# Side-chain swaps in a minibinder against a Bacillales group-specific protein

The target is a group-specific protein from Bacillales.

Target sequence: MGHIQTYDWTRNEQASAAKSLREIGIQEKRAVLDADHIIVLLPAGKGSHVELGLALGQGKKVHLYSPNEDVHHLENTTTFYHLPEVDLFIGTLDELIERISIFAT

Starting binder sequence: SRRLRRFLRIAIAIIRGLIRAYELMLAAQEAGGEPPPANRSGNFLARVRSGDERFLIIAPYLPRPRERDRVTREQLRELRRYLRRARRRLRAA

The predicted pose of the binder on its target:
């Protein structure tokens, strides 16, 4: 029987930032490479945009969620959101969850 | 049902990540918008497995949000209520 595995929303709390940053970066890169679908929840920070780019470059199935229409305004968007391989979805959180559960079957 | 359990498991994964991201963003907002010290880097990630499909979910995290992107304690309370309800429903399903 398969399991539902949720891996933790981890912040590195260690004082040795250089070592911790490297290990976090390796783990985040590996997480993107191991996934079939990458779902980016907007609004996103710089790390999320790097992971979006990695996912696109690796040919992953990319889903981009926005809770509002901001992504259609030039000051709130980037051209990469609008690529044909990006599944840009605007809606409620419940609608997003439903979309994912249907899509994953 | 299997479909309901799948929906609830995905919901729980997403909502847990949002709750944590919102807690950290609220703390930053209350501290006057100062970002957390020293690049506590690392995105808020959730991995969800459903059948053979592997999903990586990257939560929103903006310690210095624009006004429209600010989070509120009421939104955090709503997420916590959602999580409690989803867990209860999953146990019953």
């Amino acid at each position: 029987m398969g399991h539902i595995q949720t891996y933790d929303w981890t912040r590195n709390e260690q004082a040795s930032a250089a070592k911790s940053l490297r290990e976090i970066g390796i783990q985040e890169k590996r997480a993107v490479l191991d996934a079939d679908h990458i779902i980016v929840l907007l609004p996103a920070g710089k790390g999320s945009h790097v992971e979006l780019g990695l996912a696109l470059g690796q040919g992953k199935k990319v889903h981009l969620y926005s809770p509002n229409e901001d992504v259609h305004h030039l000051e709130n968007t980037t051209t990469f959101y609008h690529l044909p391989e990006v599944d840009l979805f605007i809606g409620t959180l419940d609608e997003l969850i439903e979309r994912i559960s249907i899509f994953a079957t | 049902s299997r479909r309901l359990r799948r929906f609830l498991r995905i919901a729980i994964a997403i909502i847990r990540g949002l709750i944590r991201a919102y807690e950290l963003m609220l703390a930053a907002q209350e501290a006057g918008g100062e970002p957390p010290p020293a690049n506590r880097s690392g995105n808020f990630l959730a991995r969800v497995r459903s059948g053979d499909e592997r999903f990586l979910i990257i939560a929103p995290y903006l310690p210095r949000p624009r006004e429209r992107d600010r989070v509120t304690r009421e939104q955090l309370r709503e997420l916590r209520r959602y999580l409690r309800r989803a867990r209860r429903r999953l146990r019953a399903a």

Every structure and effect on binding described here comes from computation, not from experiment.

## Step 1: Leu45His and Ala46Tyr

Leu45His and Ala46Tyr give a binder predicted to match the starting sequence, which remains the working design. In the binder's first strand, His45 keeps leucine's contact with target Glu28, meets Trp9 and hydrogen-bonds to Glu51. Tyr46 bonds to target Asp8, beyond alanine's reach. Contacts lost along the binder's first helix may offset these gains.

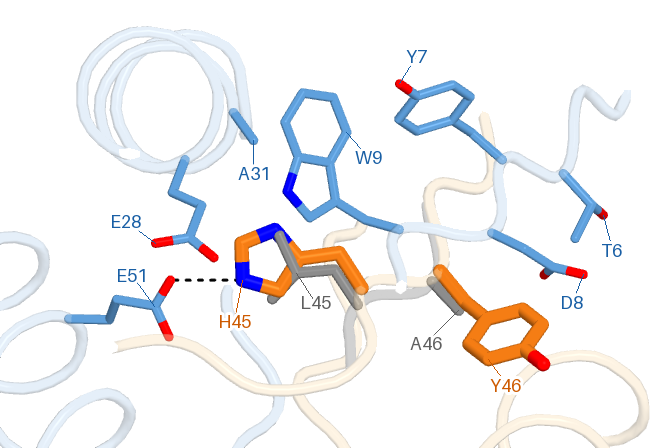
Leu45His and Ala46Tyr near target Asp8, Trp9, Glu28 and Glu51, with old side chains gray, new ones orange and target residues blue. In every panel, a dashed line is a polar contact in that particular model; a bond that most other predictions lack is treated as absent in the text.

## Step 2: Arg47Pro and Val48Met

The binder with Arg47Pro and Val48Met is predicted to equal the working design, and neither swap is kept. Proline rests against target Tyr7 as arginine did, while methionine trades valine's faint touch on target Gln5 for contact with Ile4.

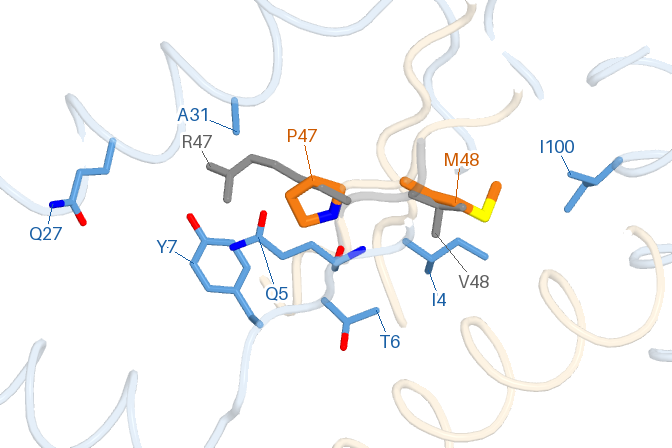
Arg47Pro and Val48Met beside target Ile4, Gln5 and Tyr7.

## Step 3: Arg47Lys

Following Arg47Lys, the binder is expected to hold the target about as tightly as before. Lysine preserves the positive charge and the contact with target Tyr7, adding a hydrogen bond there and a contact with Ala31. These bring no net benefit, so arginine stays.

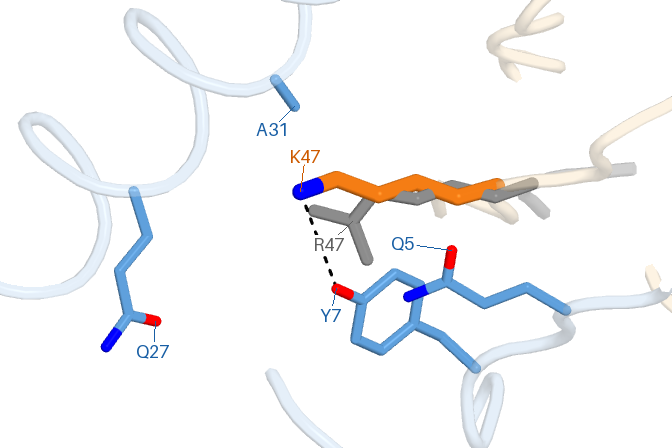
Arg47Lys beside target Tyr7 and Ala31.

## Step 4: Asn43Gln

Given Asn43Gln, the binder is predicted to bind better, and this variant becomes the working design. In the first strand, asparagine hydrogen-bonds to target Glu51 and the backbone of Gly47 and Ser48. Glutamine, one methylene longer, bonds to target Ser48 and Glu51 while its backbone pairs with Trp9. The extra reach plausibly lets the strand settle better, although the whole pose also shifts.

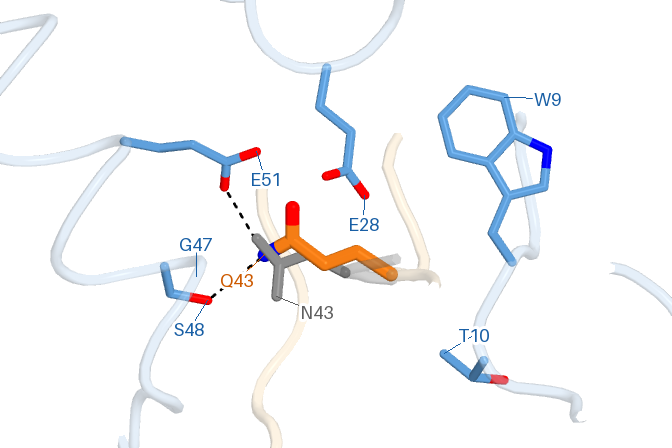
Asn43Gln among target Trp9, Gly47, Ser48 and Glu51.

## Step 5: Val48Ala

With Val48Ala, computed binding comes out weaker than for the working design, so valine stays. Binder Val48 now lies against target Ile4, whereas alanine finds no lasting partner and the binder moves. A methyl group is probably too small to maintain this hydrophobic contact.

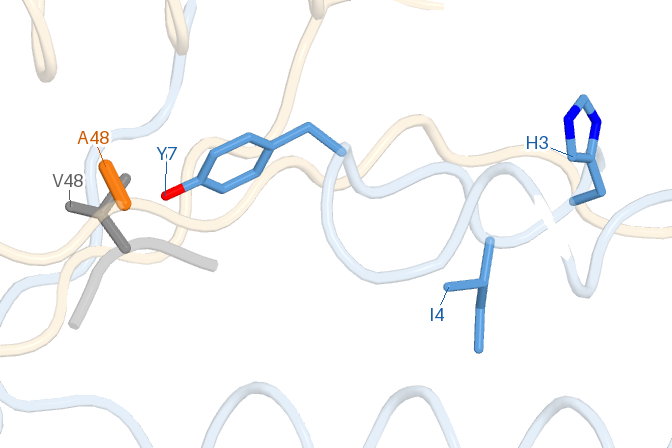
Val48Ala near target His3, Ile4 and Tyr7.

## Step 6: Ala46Ile and Arg66Gln

Once Ala46Ile and Arg66Gln are made, the working design is outperformed in the prediction, and both swaps are carried forward. Local contacts do not explain this: isoleucine, like alanine, only grazes the target, and binder loop residue 66 loses its hydrogen bond to target Asn76.

The pose shifts, bringing binder Arg6 against target Ala104 and Thr105. Isoleucine's preference for strands might help, but neither swap can be credited alone.

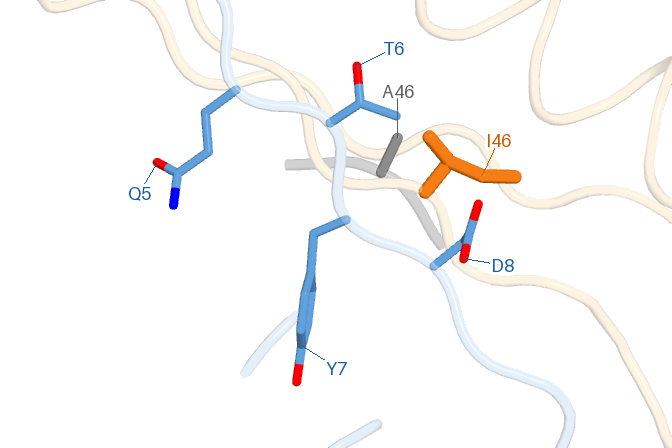
Ala46Ile beside target Gln5, Thr6 and Tyr7.

## Step 7: Ile57Tyr

The binder with Ile57Tyr is predicted to fall far short of the working design and is set aside. In the second strand, Ile57 nestles against target Ile39 and Leu41. Tyrosine retains only Ile39, and binder Arg6 loses its hold on the target's C-terminal end. This aliphatic patch seems poorly suited to a bulky ring with a polar tip.

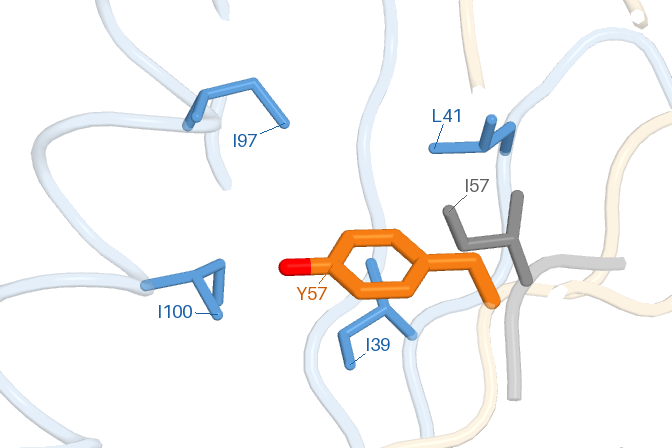
Ile57Tyr near target Ile39 and Leu41.

## Step 8: Arg3Gln and Arg16Met

Following Arg3Gln and Arg16Met, modelled binding is about as tight as before, and neither is adopted. In the first helix, Gln3 loosens arginine's contact with target Thr105, and Met16 gives up the one with target Ile4. Both contacts appear dispensable.

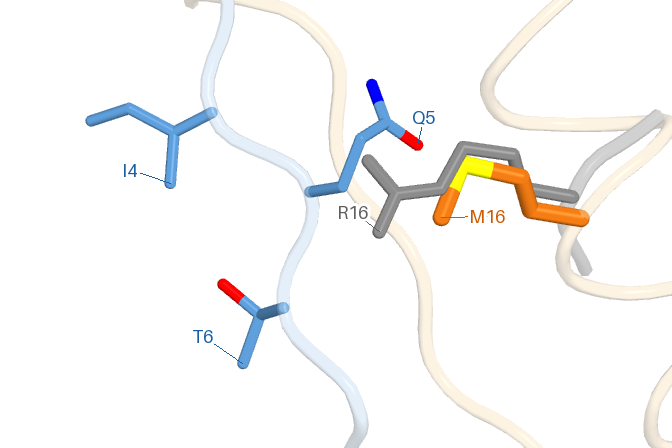
Arg16Met near target Ile4, Gln5 and Thr6.

## Step 9: Ile14Tyr and Pro60Trp

If the binder is given Ile14Tyr and Pro60Trp, it is expected to bind far worse, so both are dropped. Tyr14 keeps isoleucine's contact with target Ile100 and adds Ile39. In the second strand, Pro60 fits against target Leu41 and Pro43, but tryptophan lies against Ala44 and Gly45 instead. Either large ring could be disturbing a close fit.

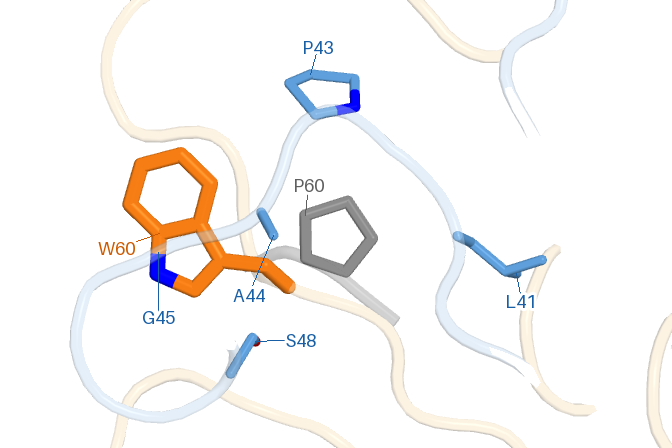
Pro60Trp near target Leu41, Pro43, Ala44 and Gly45.

## Step 10: Ala13Tyr and Leu24Tyr

With Ala13Tyr and Leu24Tyr, predicted binding comes out about equal, leaving the working design unchanged. Both original helix residues merely brush the target. Tyr13 reaches target Gly2 and His3, and Tyr24 meets target Thr6, Asp8 and Arg11. Covering this largely polar surface apparently earns little.

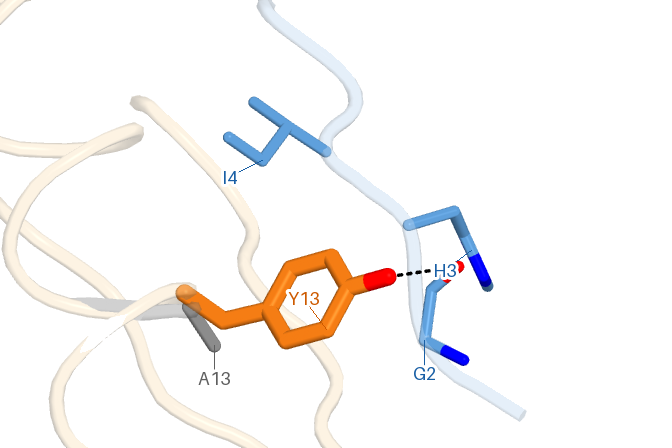
Ala13Tyr beside target Gly2, His3 and Ile4.

## Step 11: Arg6Trp and Ile14Trp

Against a variant with Arg6Trp and Ile14Trp, the working design remains by far the better predicted binder. Trp6 abandons arginine's contacts with target Ala104 and Thr105 for Gly2, while residue 14 moves from target Ile100 to Leu41 and Leu93. The pose shifts, perhaps to accommodate the added bulk, and either swap could be responsible.

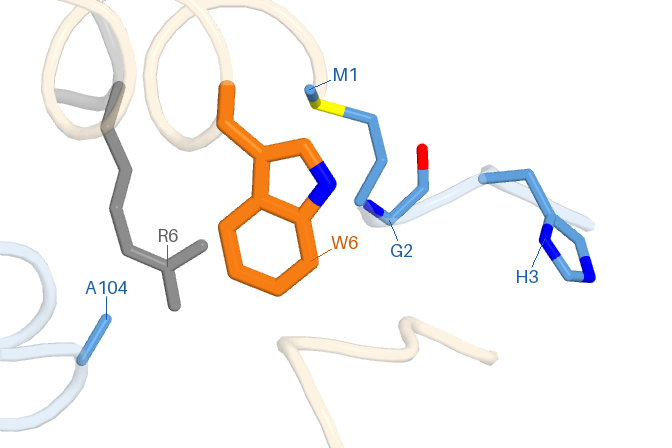
Arg6Trp near target Gly2 and Ala104, with the old binder laid onto the new pose.

## Step 12: Arg6Ile

The binder with Arg6Ile alone is predicted to underperform the working design by a wide margin, so arginine stays. Isoleucine touches target Ser101 and Ala104, but its side chain cannot replace arginine's hydrogen bond to the Ala104 backbone, and the helix contacts rearrange. Arginine may help hold the present pose, although earlier variants lose that bond without a net penalty.

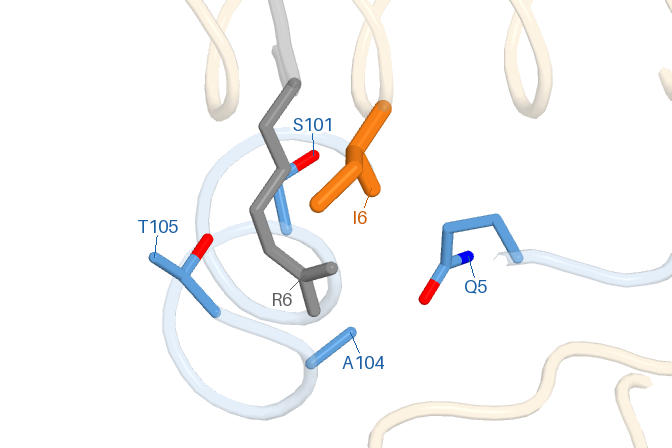
Arg6Ile near target Ser101, Ala104 and Thr105, with the old binder laid onto the new pose.

## Step 13: Leu18Val

Following Leu18Val, the binder is expected to bind about as tightly as the working design, which keeps leucine. Valine still meets target Ile97 and exchanges Leu41 for Leu93. One hydrophobic contact seems to substitute for another at this helix position.

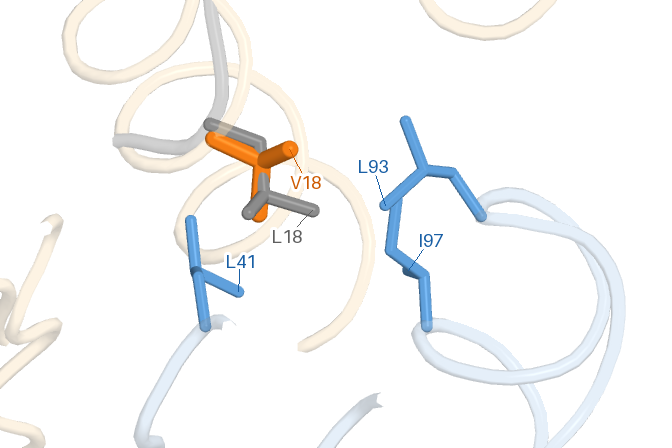
Leu18Val among target Leu41, Leu93 and Ile97.

## Step 14: Arg16Trp and Ile57Gln

Given Arg16Trp and Ile57Gln, the binder is predicted to bind far worse, and both are discarded. The variant cannot be placed reliably on the target, so its contacts are unknown. Beforehand, Arg16 touches target Ile4, and Ile57 covers target Ile39 and Leu41. A polar amide on that hydrophobic patch is the likelier cause, considering Ile57Tyr, but tryptophan may contribute.

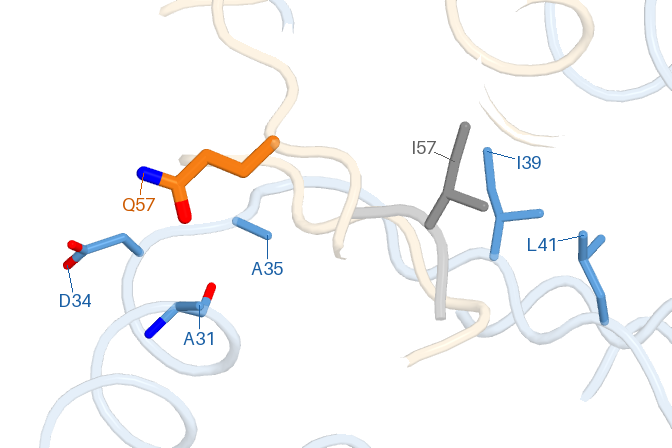
Ile57Gln near target Ile39 and Leu41, with the variant laid onto the earlier design's pose.

## Step 15: Arg16Glu and Gln43Arg

With Arg16Glu and Gln43Arg, computed binding comes out roughly level, and neither is retained. Glu16 loses the contact with target Ile4. Arg43 replaces glutamine's hydrogen bonds to target Ser48 and Glu51 with salt bridges to Glu28 and Glu51, possibly an even trade.

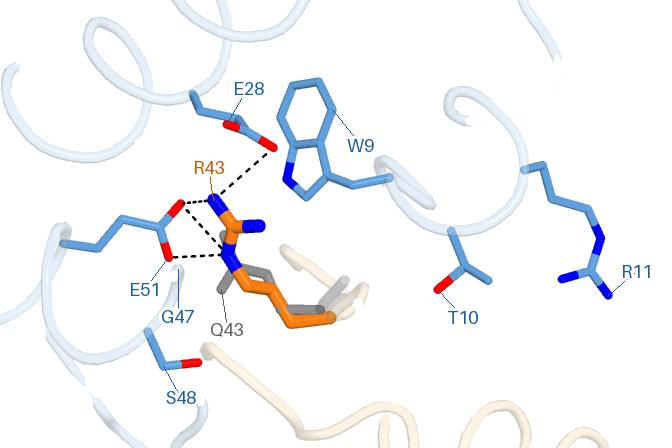
Gln43Arg among target Glu28, Ser48 and Glu51.

## Step 16: Arg40Pro and Gln66Arg

When Arg40Pro and Gln66Arg go in, the working design is surpassed in predicted binding, and both are adopted. Arg40 has no stable partner, whereas proline tucks against target Trp9, Arg11 and Leu21. In the same loop, binder Ala38 and Asn39 gain hydrogen bonds to target Arg11 and Thr10, respectively.

Residue 66, now arginine again, makes no lasting contact in either form. This suggests that proline steadies the loop against the target, though the swaps are not tested separately.

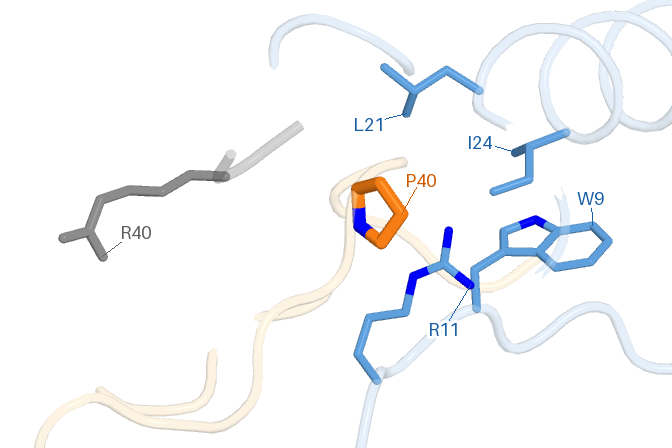
Arg40Pro near target Trp9, Arg11 and Leu21, with the old binder laid onto the new pose.

## Step 17: Gln43Lys

The binder with Gln43Lys is predicted to match the working design, so glutamine stays. Like arginine, lysine exchanges glutamine's hydrogen bonds for salt bridges to target Glu28 and Glu51. The cost of stripping water from the charges may cancel their attraction.

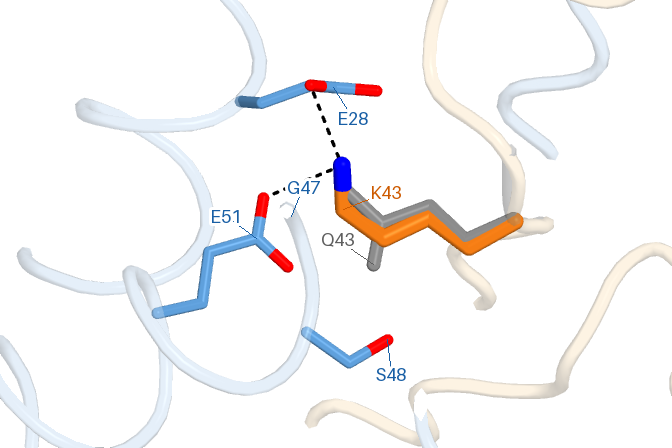
Gln43Lys among target Glu28, Gly47, Ser48 and Glu51.

## The binder with Arg40Pro, Asn43Gln and Ala46Ile

The best design in the series carries these three swaps and is predicted to bind far better than the start.

Final sequence: SRRLRRFLRIAIAIIRGLIRAYELMLAAQEAGGEPPPANPSGQFLIRVRSGDERFLIIAPYLPRPRERDRVTREQLRELRRYLRRARRRLRAA

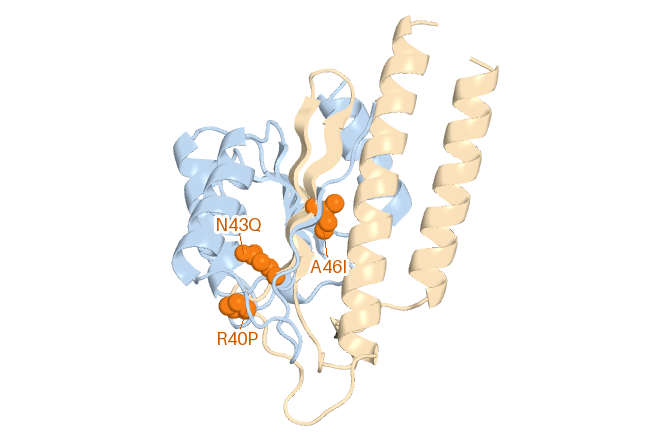
The final complex, with the target pale blue, the binder pale orange and side chains that differ from the start as orange spheres.

The predictions favor a binder that pairs its backbone with two target strands: binder residues 54, 56 and 58 along target Asp36 to Leu41, and binder residues 45 and 47 along target Tyr7 and Gln5. Compact nonpolar side chains fill the core, with binder Ile57 on target Ile39 and Leu41, Pro60 on Leu41 and Pro43, and Ile14 and Leu18 against the target's C-terminal helix.

Around that core, they favor arginine at binder position 6, more bulk than alanine at 48, and a long hydrogen-bond donor at 43 facing target Glu51, whether neutral or positive. Binder Pro40 and Ile46 are also favored, each on the evidence of a paired swap.

They disfavor tyrosine at binder position 57 and isoleucine at 6. Glutamine at 57 and large rings at 6, 14, 16 or 60 are suspect, though seen only in pairs. Extra contacts at the rim do not by themselves ensure better predicted binding.